User: What is the target?

Reply: It is an alpha/beta hydrolase family protein from Lysobacter, possibly just one domain of it.

User: Where does the binder sit? It is a 65-residue minibinder, and these are the sequences.

Target: MPPPRSLYFHEDDHSQIELLPMAAWAHCQGTLASLHDFAQARFDGAGYSDMMVRPDAPQRLAELRLAPAAVAAAAAAQFPAYEEVWTGYSSSRTRCRGLRAWGEEGFALFADGDEARVEGLWLLADRWWPRHAPRIAALLRSLPQAGELLLVDWPWGHLFALSDAPALERWLAERTAES

Starting binder: MRKVAFLPRHYGDLPDEEAIARFERLKAKAEEEAKKEGLEAKASLTKDGGRNEISISIIDPRSYR

Computed backbone of the complex, before any changes:
């Protein structure tokens, strides 16, 4: 029997690119400004001398009641599913039973929740292969209620409505750039 | 789920003693913040390619159940 298709992600990469309700726009905008100010104040040439805890948006993705099967169908149309998702450190890994993932070659979409509820949608924060860009765009456009979603890229400071095609294409161009 | 924003994985030019001291300070701060929220802090100091790497997360442990 072949080994299960498994994904490991480093814990630092958790929820760094999120899909949230459009209603969370003001929260995301304010938090990005705070993160920018923190980064300017606390970088000392070797790294950050302090940490900032990012507050949760009061508007939760679960409030949209996205159908889990529709999310899975949108993802599976573009990328194969992983059978197992793991996180943690190299010597001590933990199975993530509340996460589903679809992806390949550095890209992944994660869905938090279960068969009844989608509680979170997020992407693995990485530079993706240029050939994946059309597939990632197609995935995101086909998500249920895509017109009610924003995307926030916390590390790179992007915020846009998923329905804003020019913004999506600009963001993807950056995430798939070879350097 | 809550994550610590913009803590990079490494502090490349820090001598080992300074990296350990910064790690212990940041780890303690993360543990205190997580405790206030009923959450869990996870922290790691490792070497990667000869450079010190600090990783810190604050997570809801129920996310993995």
């Amino acid at each position: 029997m072949p080994p299960p298709r498994s994904l490991y992600f480093h814990e630092d990469d958790h929820s760094q690119i999120e899909l949230l309700p459009m209603a969370a726009w003001a929260h995301c905008q304010g938090t990005l400004a705070s993160l920018h100010d923190f980064a300017q104040a606390r970088f000392d040439g070797a790294g950050y001398s302090d940490m900032m805890v990012r507050p949760d948006a009061p508007q939760r993705l679960a409030e949209l009641r996205l159908a889990p099967a529709a999310v899975a169908a949108a993802a599976a149309a573009q990328f194969p599913a992983y059978e197992e998702v793991w996180t943690g450190y190299s010597s001590s890994r933990t199975r993530c039973r509340g996460l589903r993932a679809w992806g390949e070659e550095g890209f992944a979409l994660f869905a938090d929740g279960d068969e009844a509820r989608v509680e979170g949608l997020w992407l693995l924060a990485d530079r993706w292969w240029p050939r994946h860009a059309p597939r990632i765009a197609a995935l995101l456009r086909s998500l249920p209620q895509a017109g009610e979603l924003l995307l926030v890229d916390w590390p790179w400071g992007h915020l846009f409505a998923l329905s804003d095609a020019p913004a999506l294409e600009r963001w993807l161009a950056e995430r798939t750039a070879e350097s | 789920m809550r994550k610590v924003a913009f803590l990079p994985r490494h502090y490349g030019d820090l001598p080992d003693e300074e990296a350990i001291a910064r790690f212990e300070r940041l780890k303690a701060k993360a543990e205190e913040e997580a405790k206030k929220e009923g959450l869990e802090a996870k922290a790691s100091l490792t070497k990667d390619g000869g450079r010190n790497e600090i990783s810190i997360s604050i997570i809801d442990p129920r996310s993995y159940r």

Reply: The site is mostly loops. It includes the target's acidic Glu11, Asp12 and Asp13, a stretch from Asp44 to Arg54, nearby Leu35 and Phe38, and the region around Tyr89. All structures and binding outcomes here are computed, not measured.

User: Taking the starting binder as the working design, how does Arg9→Met look for binding?

Reply: Unremarkable, with predicted binding about unchanged, so Arg9 stays. In its binder loop, the arginine lies against target His10 and Asp12 and forms a salt bridge with target Asp13. Methionine makes no lasting contact. New contacts elsewhere, including binder Ile58 with target Val53, may compensate.

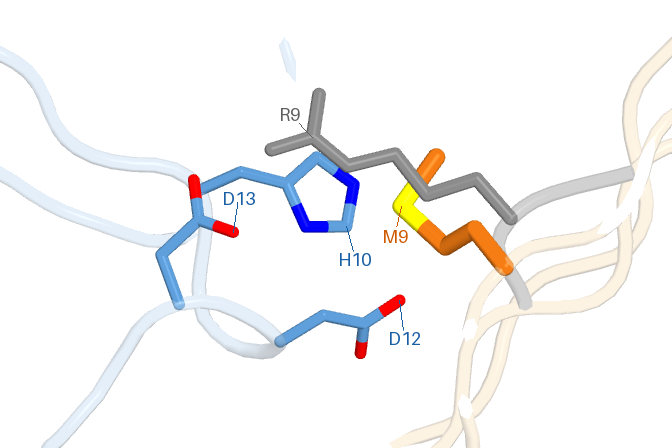
Arg9→Met beside target His10, Asp12 and Asp13, with the old side chain gray, the new one orange and target residues blue. In every panel, a dashed line is a polar contact in that particular model; the text follows the consensus of the predictions, so the two can differ.

User: Is Ser57→Asn harmful or helpful?

Reply: Neither, the predictions suggest, and Ser57 remains. On the binder's second strand, serine only grazes target Glu11 and Asp12, whereas the longer asparagine rests against Glu11 and hydrogen-bonds to Asp12. Binder Lys3 loses its backbone bond with target Arg54, which may offset the gain.

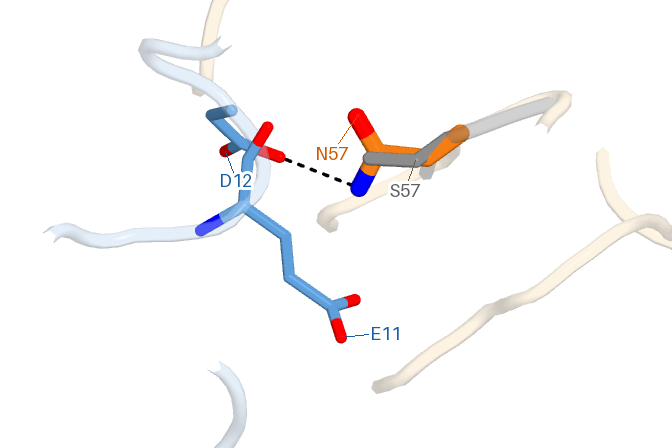
Ser57→Asn with target Glu11 and Asp12.

User: Is the variant with Leu7→Phe and Ile58→Gly worse at binding than the working design?

Reply: Yes, it is predicted to be worse, and both are dropped. Loop residue Leu7 has no stable contact, while phenylalanine reaches target Leu35, Phe38 and Met51. Glycine gives up Ile58's light touch on target Met51 and Val53, and binder Val4 and Ala5 lose hydrophobic contacts. Glycine may loosen the second strand, but this step cannot separate the substitutions.

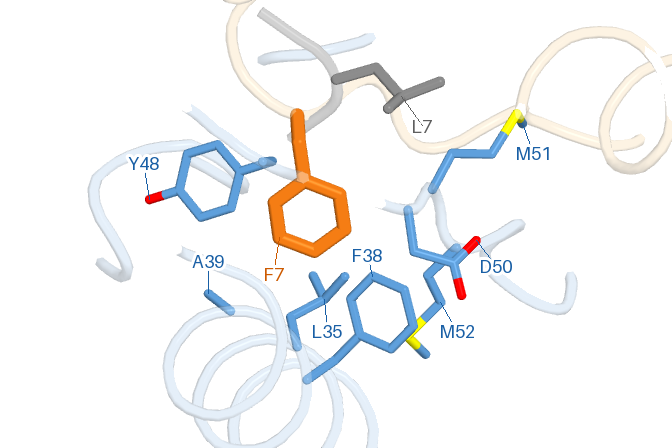
Leu7→Phe with target residues including Leu35, Phe38 and Met51.

User: Evaluate the effect of Phe6→Leu with Arg22→Gly on affinity.

Reply: Predicted affinity decreases, so neither is kept. Leucine in the binder loop still meets target Leu35 but trades Tyr48 for Phe38. Arg22, on the binder's first helix, makes a salt bridge with target Asp44, bonds to the Tyr48 backbone and leans on Ser49. Glycine does none of this and tends to destabilize helices, making it a plausible but unproven cause.

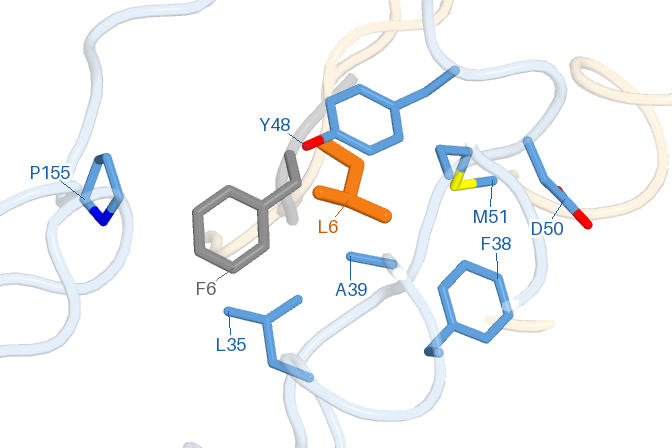
Phe6→Leu with target residues including Leu35, Phe38 and Tyr48.

User: Good or bad for binding: Tyr11→Trp with Ser63→Asn?

Reply: Bad, as modelled, and the working design stands. Binder Tyr11 lies against target Gly47 and Tyr48, bonding to the latter's backbone, while the bulkier tryptophan only brushes Ala46. In another binder loop, Asn63 turns serine's faint contact with target Gly98 into a backbone hydrogen bond. That apparently fails to cover the losses, which include binder Arg9's salt bridge.

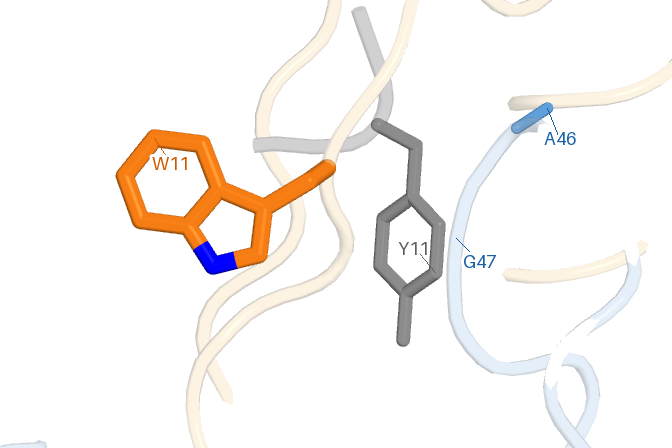
Tyr11→Trp near target Ala46 and Gly47, with the old binder laid onto the new pose.

User: Do Lys3→Met, Ala5→Glu and Tyr11→Met together weaken binding?

Reply: Yes, they are predicted to, so none is carried forward. Binder Lys3 and Ala5 pair backbone to backbone with target Arg54 and Met52, and both bonds disappear. Glu5 also gives up alanine's contact with target Leu35 and brings negative charge close to target Asp12. Met11 loses tyrosine's hold on target Gly47 and Tyr48. Any of these loop changes could contribute.

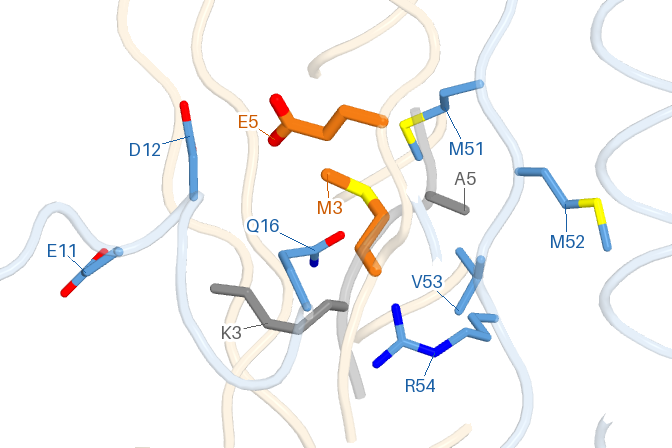
Lys3→Met and Ala5→Glu with target residues including Asp12, Met52 and Arg54.

User: How does Met1→Val look for binding?

Reply: Much the same in the prediction, so Met1 stays. Either side chain at the binder's tip rests against target His14, suggesting that this contact does not need methionine's length. Nearby, binder Ala5 shifts from target Leu35 to Val53.

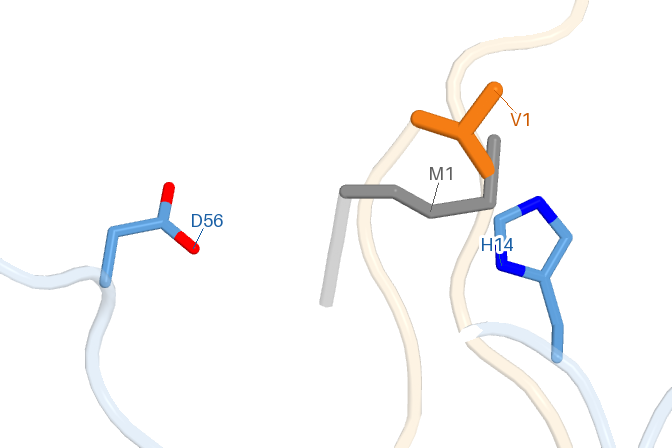
Met1→Val with target His14 and Asp56.

User: Is Gly12→Val with Ser44→Glu harmful or helpful?

Reply: Helpful, by the prediction, and both enter the working design. On the binder's first strand, Glu44 keeps serine's contact with target Tyr89 and adds hydrogen bonds to the side chain and backbone of Ser90, as suits a longer hydrogen-bond acceptor. Val12, like glycine, hardly meets target Ala46, but its loop rearranges. Binder Asp13 gains a backbone bond with Ala46, and binder Tyr11 loses its bond to target Tyr48. Either substitution could be responsible.

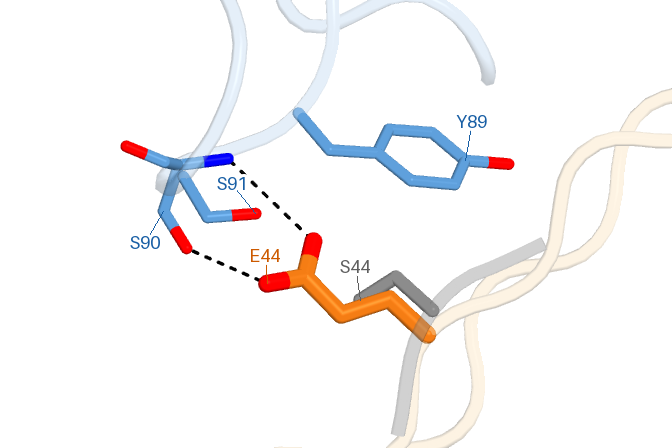
Ser44→Glu with target Tyr89, Ser90 and Ser91.

User: Does the variant with Ala5→Val and Leu26→Arg bind worse than this working design?

Reply: Yes, its computed binding is worse, and it is set aside. On the first helix, Arg26 extends leucine's contact with target Asp50 to Tyr48 and Ser49, adding hydrogen bonds to the target backbone. Val5, however, touches target Arg54 in place of Leu35 and Met52, losing alanine's backbone pairing with Met52. That disruption may outweigh the arginine's gains.

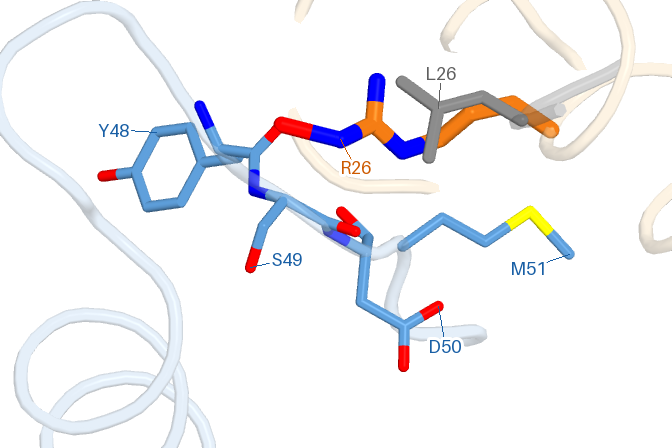
Leu26→Arg with target Tyr48, Ser49, Asp50 and Met51.

User: What do Val4→Asn, Glu18→Lys and Glu33→Tyr together do to affinity?

Reply: Predicted affinity increases, and all of them join the working design. Loop residue 4 leaves target Met51, its new amide hydrogen-bonding to target Ser15 and the His14 backbone. On the first helix, Tyr33 meets target Val53 as glutamate does, but its ring is a more natural partner for valine. Position 18 has no stable contact either way, though positive charge may suit this acidic site. The credit cannot be divided.

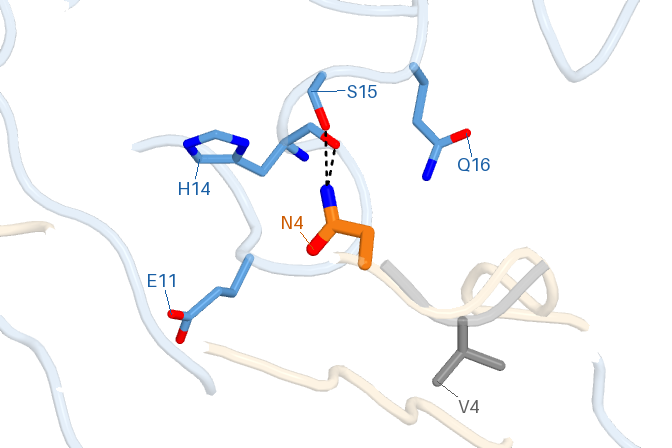
Val4→Asn with target Glu11, His14, Ser15 and Gln16, the old binder laid onto the new pose.

User: Is binder His10→Asn good or bad for binding?

Reply: Neither good nor bad in the model, so histidine stays. Asparagine preserves this loop's contact with target Tyr48 and adds a bond to its backbone. Meanwhile binder Phe6 loses target Leu35, Phe38 and its backbone bond with Met52, perhaps cancelling the benefit.

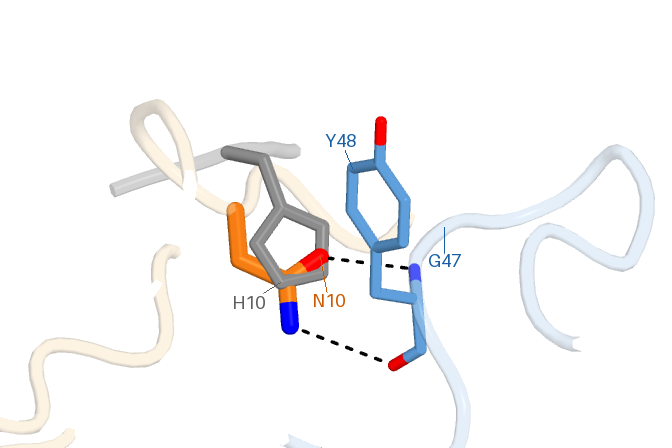
Binder His10→Asn with target Gly47 and Tyr48.

User: Does Lys42→Ile with Ile59→Val weaken binding?

Reply: No, predicted binding looks about the same, and the pair is not adopted. Both positions are on binder strands. Ile42 still touches target Glu11 and Tyr89 but cannot form lysine's salt bridge with Glu11, which appears dispensable here. Val59 meets Glu11 just as isoleucine does.

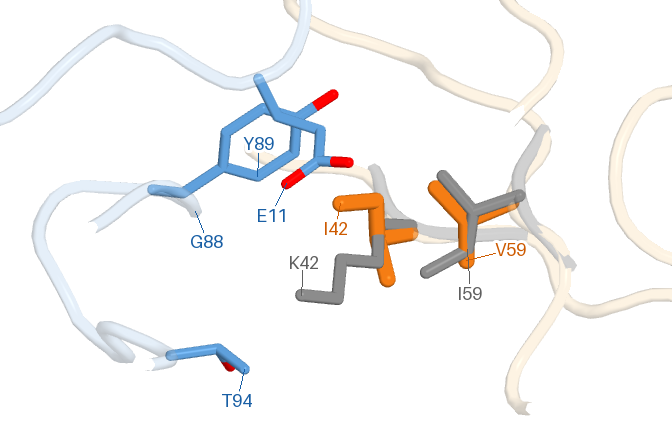
Lys42→Ile and Ile59→Val with target Glu11, Gly88, Tyr89 and Thr94.

User: How does Leu7→Met look?

Reply: Unremarkable, with little change in expected binding, so leucine is retained. In the working design, binder Leu7 now lies against target Tyr48 and Met51. Flexible, similarly hydrophobic methionine keeps both and also reaches Asp50, to no evident advantage.

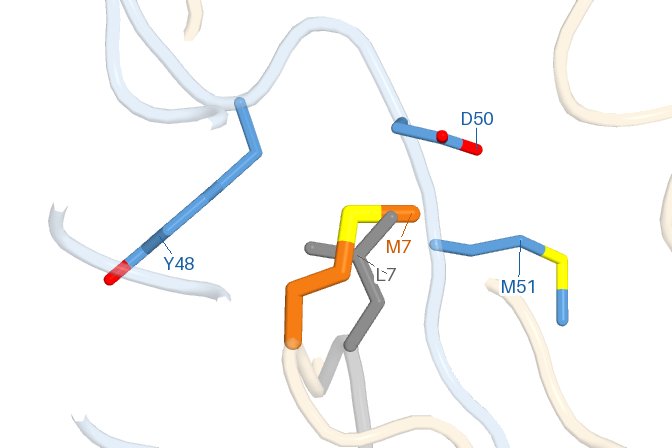
Leu7→Met with target Tyr48, Asp50 and Met51.

User: Would Leu7→Pro harm or help?

Reply: It is predicted to help, and Pro7 enters the working design. Proline keeps target Tyr48 but loses Met51, while binder Pro8 gains target Gln16 and binder Lys29 bonds to the Met51 backbone. Since methionine's wider reach brings no benefit, the gain may come from proline stiffening the loop in a suitable shape.

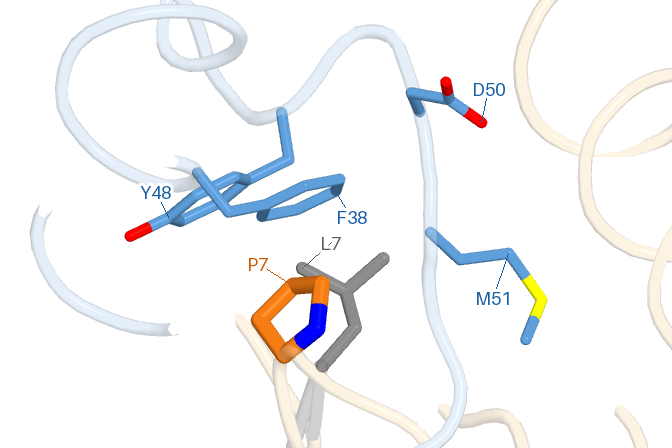
Leu7→Pro with target Phe38, Tyr48, Asp50 and Met51.

User: Is the variant with binder Asp13→Gly and Tyr33→Val worse than the working design?

Reply: Yes, it is modelled as worse, so both are discarded. Gly13 keeps the backbone bond with target Ala46, although it may make the loop floppier. The shorter Val33 scarcely reaches target Val53, which tyrosine covers, and neighbouring binder Ala30 loses target Met51. Looser helix packing is one possible explanation.

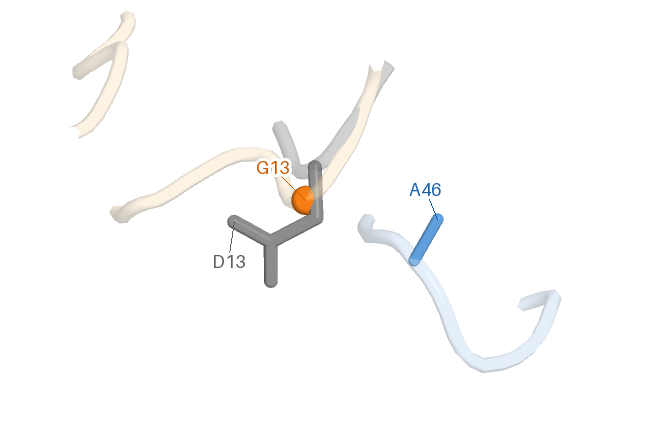
Binder Asp13→Gly with target Ala46.

User: Evaluate Met1→Ala, Ala5→Trp and Ser55→Tyr together.

Reply: Computed affinity decreases, and the working design is unchanged. Ala1 gains a backbone bond to target His14 where methionine now has no stable contact, and Trp5 turns a light touch on target Met51 into a firm one. On the second strand, Tyr55 keeps target Tyr89 and reaches Asp12 but loses serine's hydrogen bond to target His10. Binder Arg2 also loses its salt bridge with target Glu11. The added bulk may be displacing useful polar contacts.

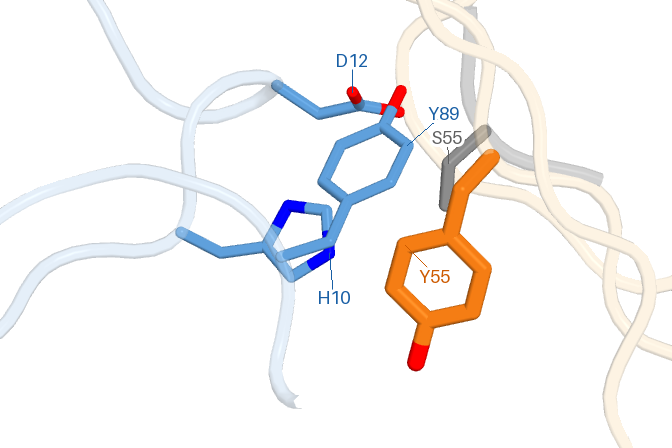
Ser55→Tyr with target His10, Asp12 and Tyr89.

User: Good or bad for binding: Arg22→Lys?

Reply: Bad, according to the prediction, so Arg22 stays. Lysine keeps the salt bridge with target Asp44 but loses the hydrogen bonds to the target's Gly47 and Tyr48 backbone, along with the Ser49 contact. Charge alone seems insufficient, as arginine's broad guanidinium group can engage the acid and the backbone together. This also fits the decline in the step containing Arg22→Gly.

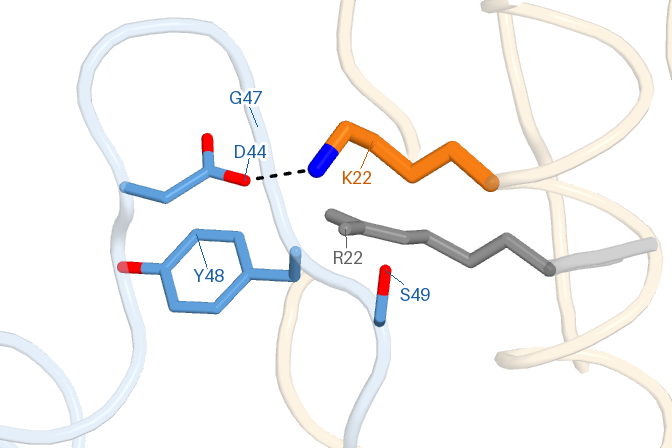
Arg22→Lys with target Asp44, Gly47, Tyr48 and Ser49.

User: Which design is best overall?

Reply: The one carrying Val4→Asn, Leu7→Pro, Gly12→Val, Glu18→Lys, Glu33→Tyr and Ser44→Glu. It is predicted to bind far better than the starting binder, and its interface is modelled with confidence.

Its sequence is: MRKNAFPPRHYVDLPDEKAIARFERLKAKAEEYAKKEGLEAKAELTKDGGRNEISISIIDPRSYR

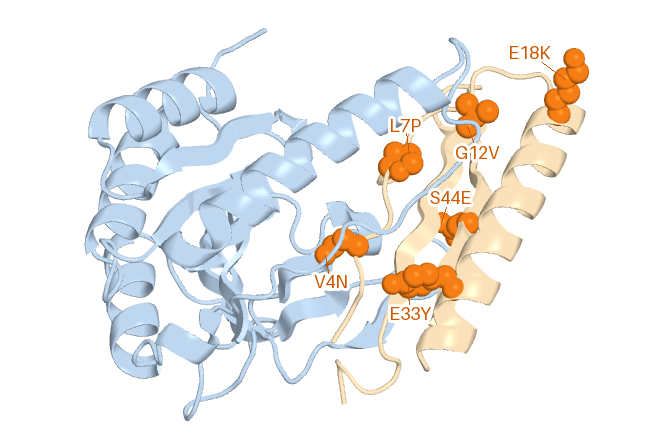
The whole final complex, with the target pale blue, the binder pale orange and side chains that differ from the start as orange spheres.

User: What does this target want from a binder?

Reply: The predictions favor arginine at binder position 22, bridging target Asp44 and the neighbouring backbone, and proline at 7, against target Tyr48. Single substitutions support both choices.

Evidence elsewhere is less direct. In the best model, aromatic Phe6 fills the hydrophobic patch of target Leu35, Phe38, Tyr48 and Met52, and Tyr33 covers target Val53. Binder Asn4, now facing target Arg54, pairs with its backbone, as Phe6 does with that of Met52. Binder Glu44 accepts hydrogen bonds from target Ser90 and Ser91, and small, polar Ser55 and Ser57 bond to the target's His10 and Asp12. Basic binder residues 2, 3, 9, 29 and 42 meet target acids, though the salt bridges from 9 and 42 appear replaceable.

The predictions disfavor lysine at binder position 22. More tentatively, because these come only in combinations, they argue against larger or acidic residues at 5, a short side chain at 33, tyrosine at 55, and glycine at 13, 22 or 58.